Side-chain replacements in a minibinder against a DUF7448 protein

The target is a bacterial DUF7448 domain-containing protein: MLGVGVMIQSLFGNEETVNAVKSALGKTIETVKLEDNELLFKFTDGTGLKMFDDGQSCCEDRYMRTDDDLSDFEGATLLDFELKDAPTMEDEYGDHEIQFLDVKTSNGVFQMANHNEHNGYYGGFCIVARSF

The starting binder is: GLSSSEAARRYVPLKFRVRRLARRARTRRDRERARQARDILDELIAIGLADRERWLELYREAERIIQ

Backbone model:
Amino acid sequence: MLGVGVMIQSLFGNEETVNAVKSALGKTIETVKLEDNELLFKFTDGTGLKMFDDGQSCCEDRYMRTDDDLSDFEGATLLDFELKDAPTMEDEYGDHEIQFLDVKTSNGVFQMANHNEHNGYYGGFCIVARSF
Amino acid sequence: GLSSSEAARRYVPLKFRVRRLARRARTRRDRERARQARDILDELIAIGLADRERWLELYREAERIIQ
């Protein structure tokens, strides 16, 4: 199980994620939505940021969900991202890993739940960010 | 029994409901309810599926607290 912030704090080997996040912090969110397992920000200056899991393999199912109302955070300033320790729910026939992504804004924090359903030999998460 | 995916499908929405209660709390009583439910969420993770019956008991208790 990956620890909180390993992907964000290290940022080793993922310069594109580092640069995308750095360029987006401090911007005002015009729209934010979850579409096709990607978290999509559009900022008031016309730039965008998308976040997704880039680690999908053939023996696992990775997906992103939220029950927070993302529209509550439109108009807010994007302040930070934090990956949180994820519980693992295991049984004899497979594992279901969960990782939370906290998105910190001037209007509060919304949370994404990253899921990975796998057979116990694969797993983890590879949450990355890209500008667009 | 309770599979890993069934547990996750219960745990994740419950966690979001607890977060919503905490975010919308206007009284000390509501903030205390949110804290109690969060403590149960932590217990759910700690015991995992080693004791599925107790897991479900705790889950139902958290649901009751946040109603």

All structures, and the effect of every sequence change, are inferred from computational prediction rather than measured.

The first mutant carries Ser4Thr and Leu49Ala. Ser4, in the binder's first helix, packs on target Met89 and Glu90 and makes a backbone hydrogen bond to Asp91, while loop residue Leu49 grazes Glu90. Predicted affinity holds. Thr4 bonds to the backbone of target Met89 and Asp91 and reaches His96, to no net benefit. The starting design remains the template, the best binder so far, on which each mutant is built.

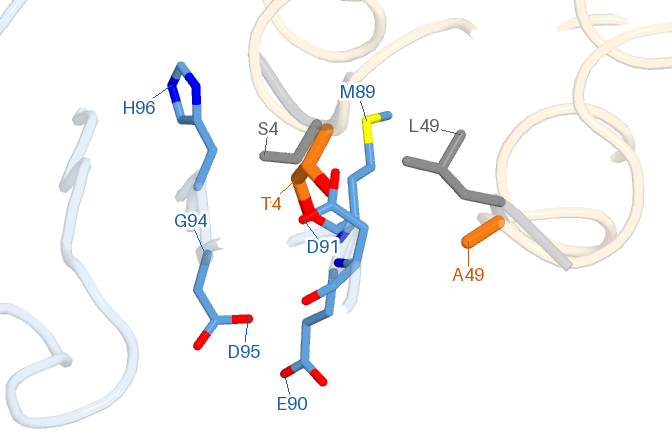
Ser4Thr and Leu49Ala near target Met89, Glu90 and Asp91, with old side chains gray, new ones orange and target residues blue. Throughout, dashed lines are the polar contacts of just the one model drawn; the text counts only contacts that most of the models share.

Ser4Thr now comes with Ile45Leu, in the second helix, where Ile45 rests on target Pro87. The pair is predicted to be binding-neutral and is not kept. Thr4 shifts to target Asp95 and His96, and Leu45 to Met89, apparently trading contacts for others of similar worth.

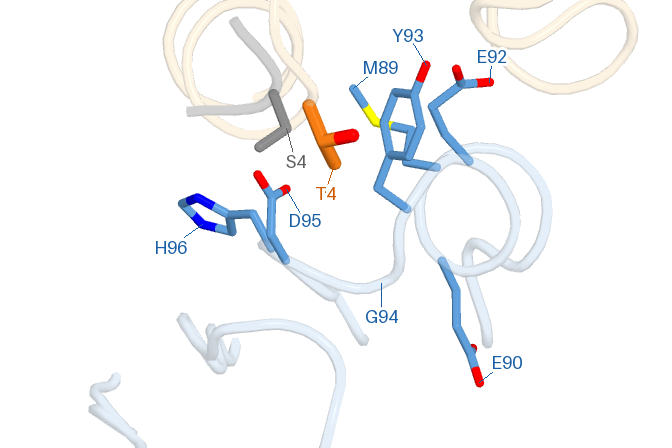
Ser4Thr beside target Met89, Asp95 and His96.

Next come Arg20Lys and Arg52Leu. Arg20 hydrogen-bonds to the backbone of target Asp67, and Arg52, in the third helix, brushes Glu90 and Asp91. The predicted result is a loss relative to the template. No reliable pose emerges, though removing a positive charge near acidic residues, or shortening the reach of residue 20, could be responsible.

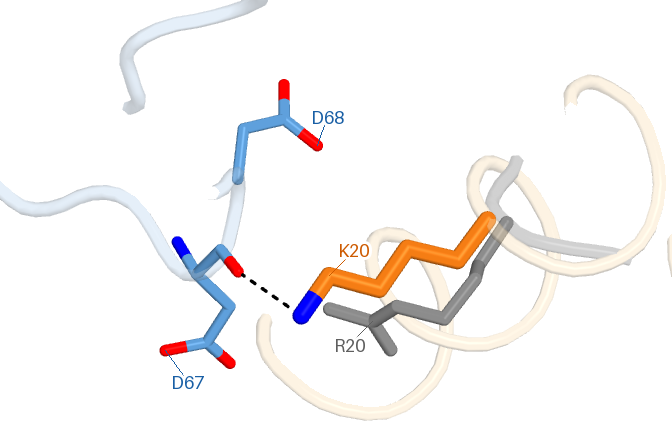
Arg20Lys beside target Asp67 and Asp68.

Ser4Lys and Arg23Lys alter the serine against target Met89 and Glu90 and an arginine salt-bridged to Asp68. Carrying both, the binder is predicted to be weaker than the template. Its placement is uncertain. Lysine may be too long for position 4, or a poorer partner than arginine for the carboxylate.

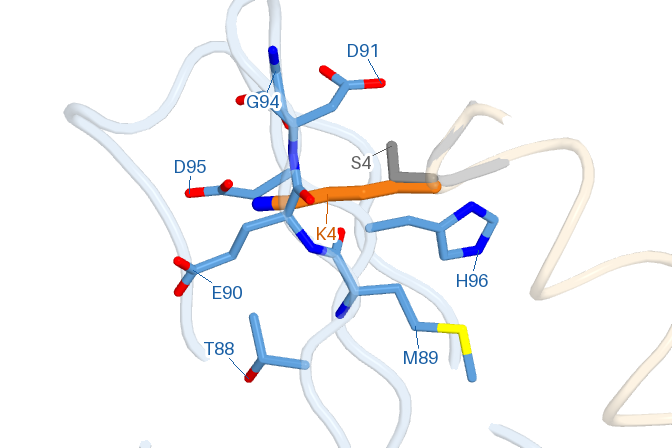
Ser4Lys, overlaid on the template's pose, near target Met89, Glu90 and Asp91.

Ser4Ala and Ser5His change that same serine and its neighbor, which hydrogen-bonds to target His96. As a result, predicted affinity increases, and this mutant becomes the template. Ala4 keeps the backbone bond and adds packing on target Asp91, while His5 keeps the bond to His96 and packs on it and Glu117. A snugger fit at either position could explain the gain.

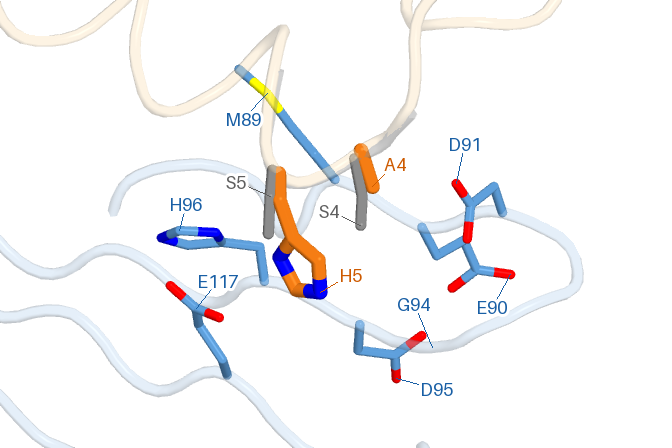
Ser4Ala and Ser5His among target Met89, Asp91, His96 and Glu117.

Ala4Leu and Leu49Phe enlarge the alanine lying on target Met89 to Asp91 and the leucine skimming Glu90. In the prediction, they hinder binding severely. With no dependable pose, crowding against this stretch of the target is only a plausible guess.

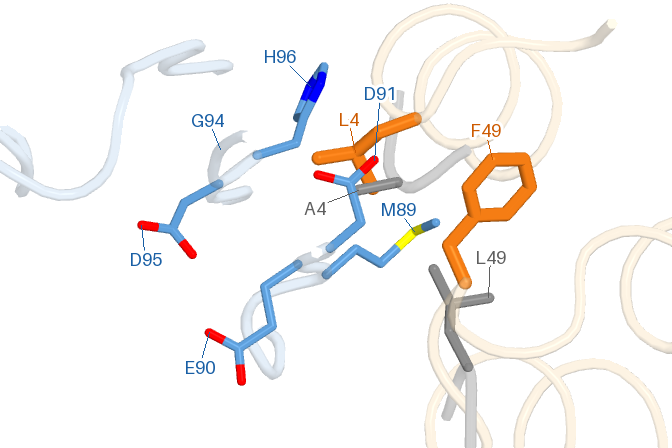
Ala4Leu and Leu49Phe near target Met89, Glu90 and Asp91.

Tyr11His and Arg19Leu fall midway along the first helix. Tyr11 lies on target Met89 and Phe100, and Arg19 forms a salt bridge with Asp68, bonds to the Val109 backbone and packs on Gln111. The computed result is a large loss against the template. The complex cannot be modelled with confidence, but leucine can make neither of arginine's polar bonds, and histidine offers less hydrophobic surface than tyrosine.

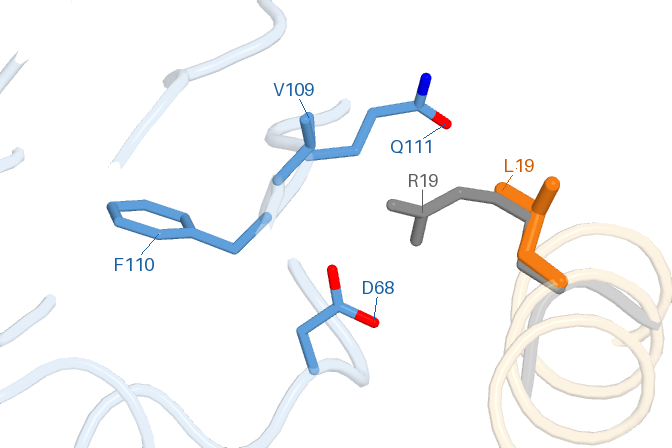
Arg19Leu, overlaid on the template's pose, near target Asp68, Val109 and Gln111.

Pro13Tyr and Arg19Tyr replace a proline that scarcely meets target Asp67 and, again, the arginine paired with Asp68. This binder is predicted to be far weaker than the template, with no settled pose. As in the previous mutant, the lost salt bridge is a suspect, though the accompanying replacement may contribute.

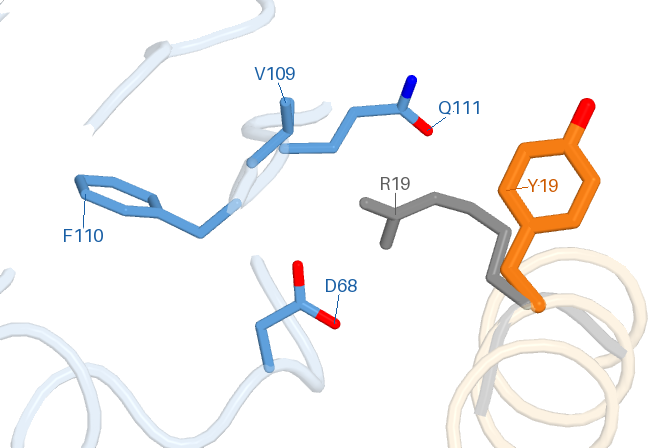
Arg19Tyr, overlaid on the template's pose, near target Asp68, Val109 and Gln111.

Ala4Ser restores the original residue against target Met89 to Asp91, and Ala7Leu enlarges one at the edge of Met89. Predicted affinity decreases. Ser4 adds a bond to the target Gly94 backbone but stops packing on Asp91, and Leu7 finds no real purchase. Binder Arg52 also loses a salt bridge it makes to target Glu92 in the template, so the added bond seems not to cover the losses.

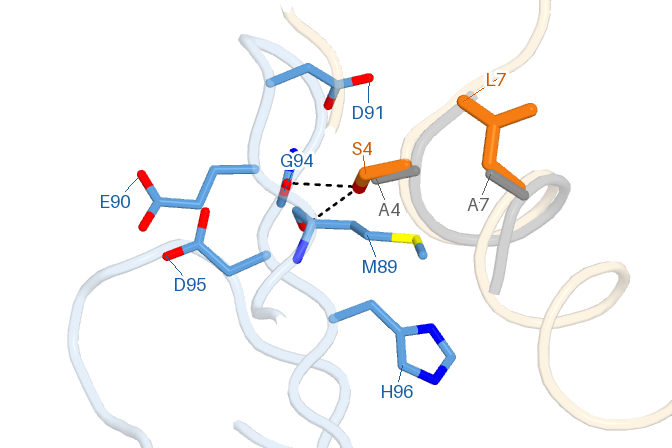
Ala4Ser and Ala7Leu near target Met89, Asp91 and Gly94.

Ala4Pro and Val12Tyr change the alanine backbone-bonded to target Asp91 and a valine seated on Ile98 and His115. They are predicted to hinder binding greatly, and no trustworthy pose results. Proline has no backbone NH to donate, and tyrosine may overfill the valine's site.

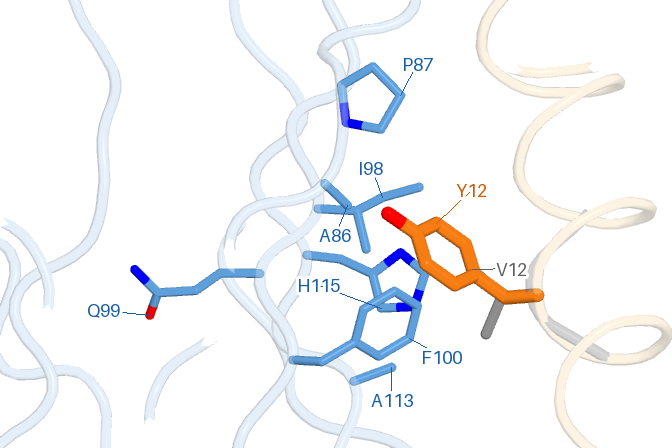
Val12Tyr, overlaid on the template's pose, near target Ile98, Phe100 and His115.

Ala4Gln, Lys15Asp and Leu49Tyr arrive together. Ala4 and Leu49 border target Glu90, while Lys15 lies on Phe100 and hydrogen-bonds to Gln111. The prediction is a heavy loss relative to the template, with the binding mode unresolved. Aspartate is short and a poor cover for an aromatic ring, though added bulk at the other sites could matter as much.

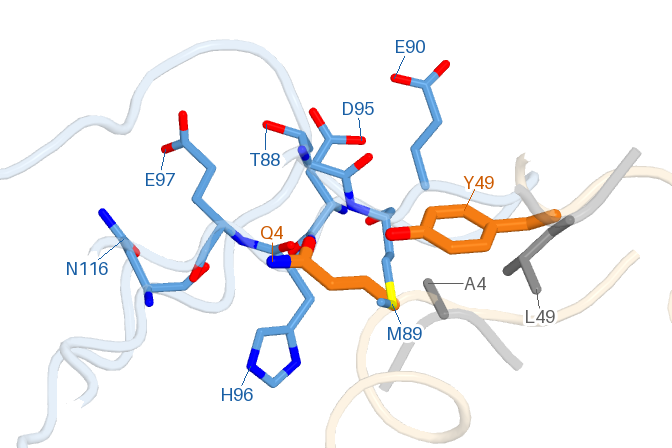
Ala4Gln and Leu49Tyr, overlaid on the template's pose, near target Met89, Glu90 and His96.

Lys15His and Ile45Ala replace the lysine on target Phe100 and Gln111 and the isoleucine on Pro87. Carrying them, the binder is predicted to be much stronger, and it becomes the template. Both new residues keep their predecessors' partners. Elsewhere, binder Ala7 settles on target Met89, Tyr11 moves from Phe100 to Pro87, and Arg20 forms a salt bridge with Asp67, while Phe16 leaves Asp68. Histidine's ring may suit Phe100, and alanine may let the helices seat differently, but the credit cannot be divided.

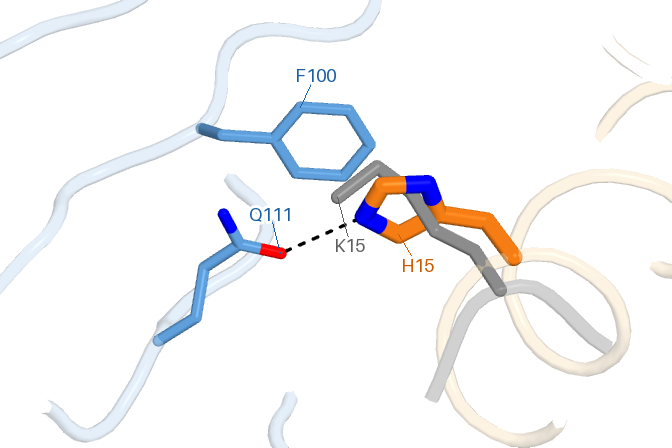
Lys15His beside target Phe100 and Gln111.

Ala4Tyr and His5Tyr change the alanine on target Met89 to Asp91 and the histidine engaging His96 and Glu117. Predicted affinity falls sharply. Tyr4 spreads onto target Gly94, Asp95 and His96, but Tyr5 loses the His96 bond, and binder Arg9 and Arg20 lose salt bridges to target Glu117 and Asp67. Broader packing apparently cannot make up for these polar contacts.

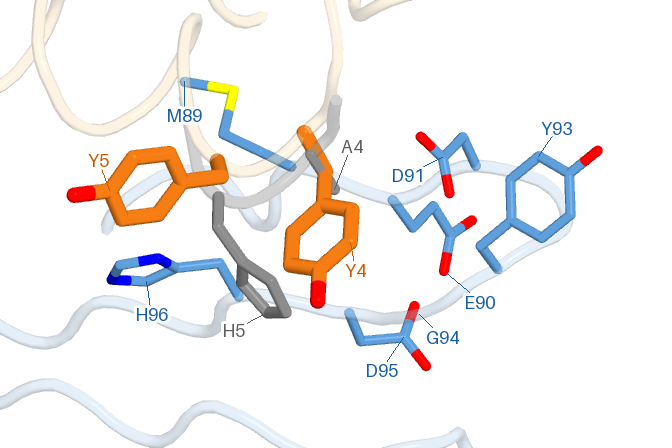
Ala4Tyr and His5Tyr near target Met89, Asp91 and His96.

His5Asp alters the same partner of target His96, alongside Ala37Gly and Ala50Arg at positions with no steady target contact. The combination is predicted to help binding and becomes the template. Asp5 keeps the His96 bond but sits near the like-charged target Glu117, and Gly37 and Arg50 stay clear of the target. Binder Phe16 regains target Asp68 as Arg20 loses its salt bridge. These contacts do not explain the gain.

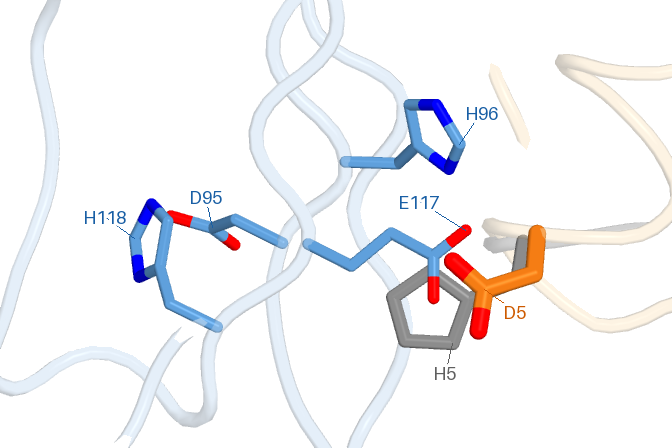
His5Asp beside target His96 and Glu117.

Val12Leu and Arg52Asn affect the valine on target Ile98 and His115 and the arginine paired with Glu92. The predicted result is a large loss relative to the template. Leu12 leaves target His115 for Phe100 and Ala113, and Asn52 has no lasting contact. A poorer fit, the missing salt bridge or both may be to blame.

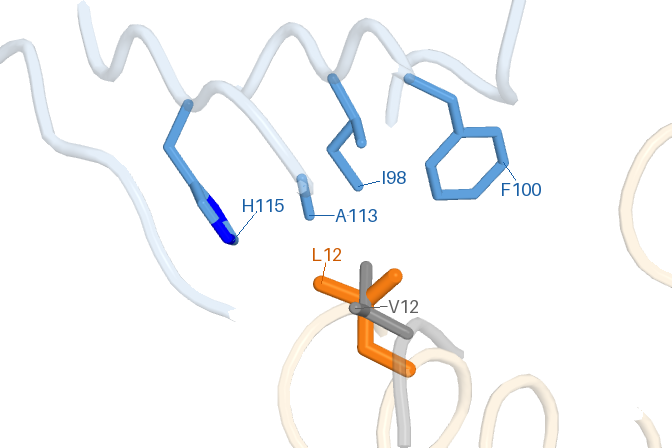
Val12Leu among target Ile98, Phe100, Ala113 and His115.

Ala4Ser, Ala8Ile and Leu49Met change residues that respectively lie on target Met89 to Asp91, rest on His96, and skim Glu90 and Asp91. This binder is predicted to be far weaker than the template. Ile8 and Met49 gain packing, notably on target Met89, but Ser4 lacks the Asp91 backbone bond, and binder Ala7 and Val12 lose target Met89 and His115. The extra bulk may lever the helix out of place.

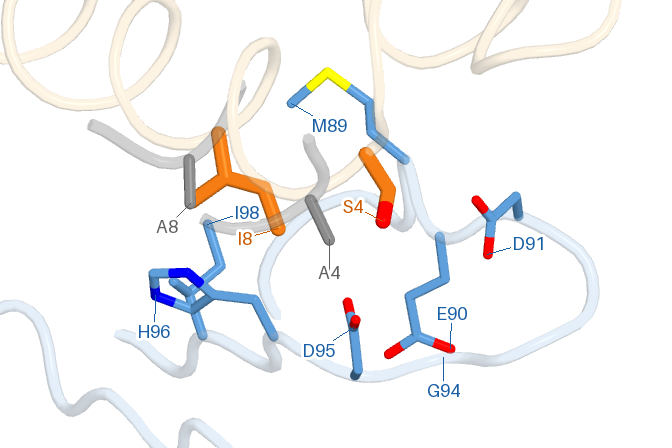
Ala4Ser and Ala8Ile near target Met89, Asp91, His96 and Ile98.

Phe16Glu, Arg19Met and Arg52Tyr replace a ring packed on target Thr66 to Asp68, Gln111 and Ala113, and the arginines bridging to Asp68 and Glu92. Predicted affinity drops steeply. The binder adopts another pose, with Glu16 paired to target Lys84 and neither Met19 nor Tyr52 in steady contact. The original acidic site probably disfavors a glutamate, particularly without the arginines.

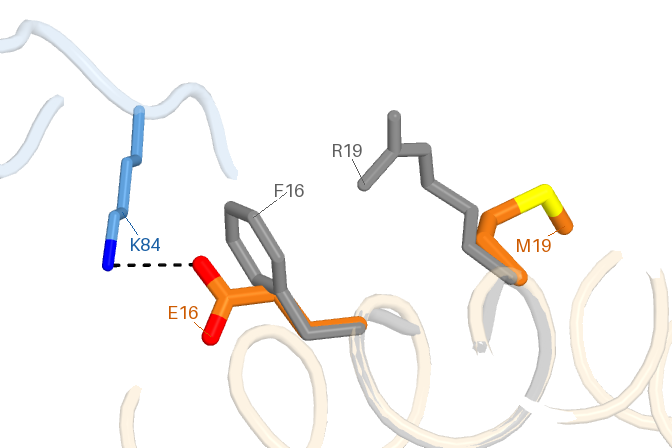
Phe16Glu and Arg19Met with target Lys84, the old binder overlaid on the new pose.

Tyr11Ile, His15Phe and Arg20Asn change the tyrosine on target Pro87 and Met89, the histidine on Phe100 and Gln111, and the arginine bonded to the Asp67 backbone. They are predicted to hinder binding badly. Ile11 only grazes target Ile98, Phe15 packs on Pro87 and Phe100 but cannot bond to Gln111, and Asn20 switches to Asp68. Losing the tyrosine's packing and the histidine's bond likely outweighs the new contacts.

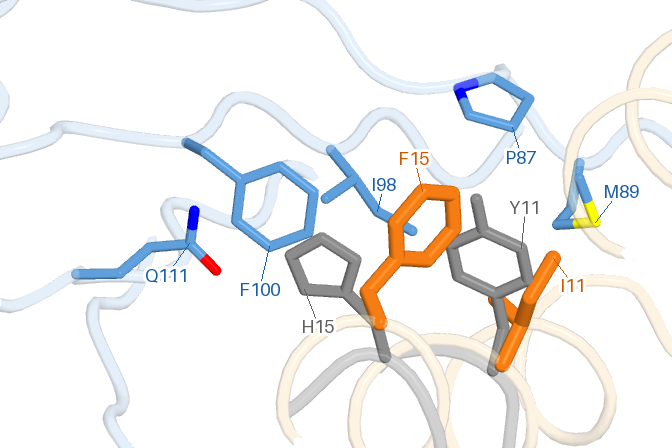
His15Phe and Tyr11Ile among target Pro87, Met89, Phe100 and Gln111.

The best design carries Ser4Ala, Ser5Asp, Lys15His, Ala37Gly, Ile45Ala and Ala50Arg, and is predicted to bind far better than the start, with a confidently modelled interface: GLSADEAARRYVPLHFRVRRLARRARTRRDRERARQGRDILDELAAIGLRDRERWLELYREAERIIQ

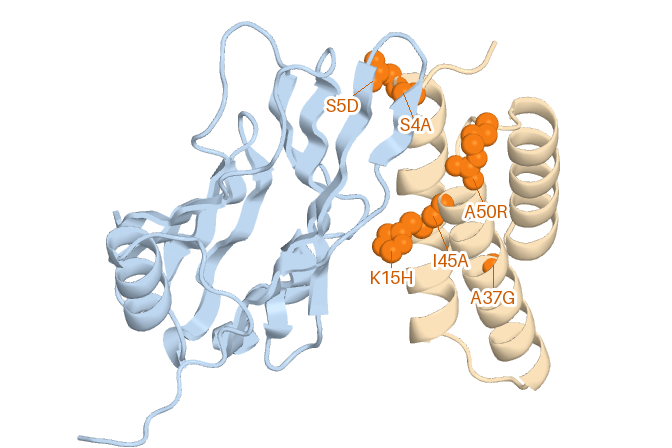
The final complex, with the target pale blue, the binder pale orange and side chains that differ from the start as orange spheres.

The predictions favor an interface carried by the binder's first helix, although no replacement was tested alone. They favor small residues at positions 4, 7 and 8 against target Met89 to Asp91 and His96, a hydrogen-bonding partner for His96 at position 5, and a compact valine at 12 on Ile98 and His115. Rings suit the middle of the helix: Tyr11 on target Pro87 and Met89, His15 covering Phe100 while bonding to Gln111, and Phe16 between the Thr66 loop and Ala113. Arginines at 19, 20 and 52 meet target Asp68, Asp67 and Glu92, and alanine suffices at 45 against Pro87. The predictions argue against added bulk at positions 4, 8 and 12, acidic residues at 15 and 16, and giving up those arginines.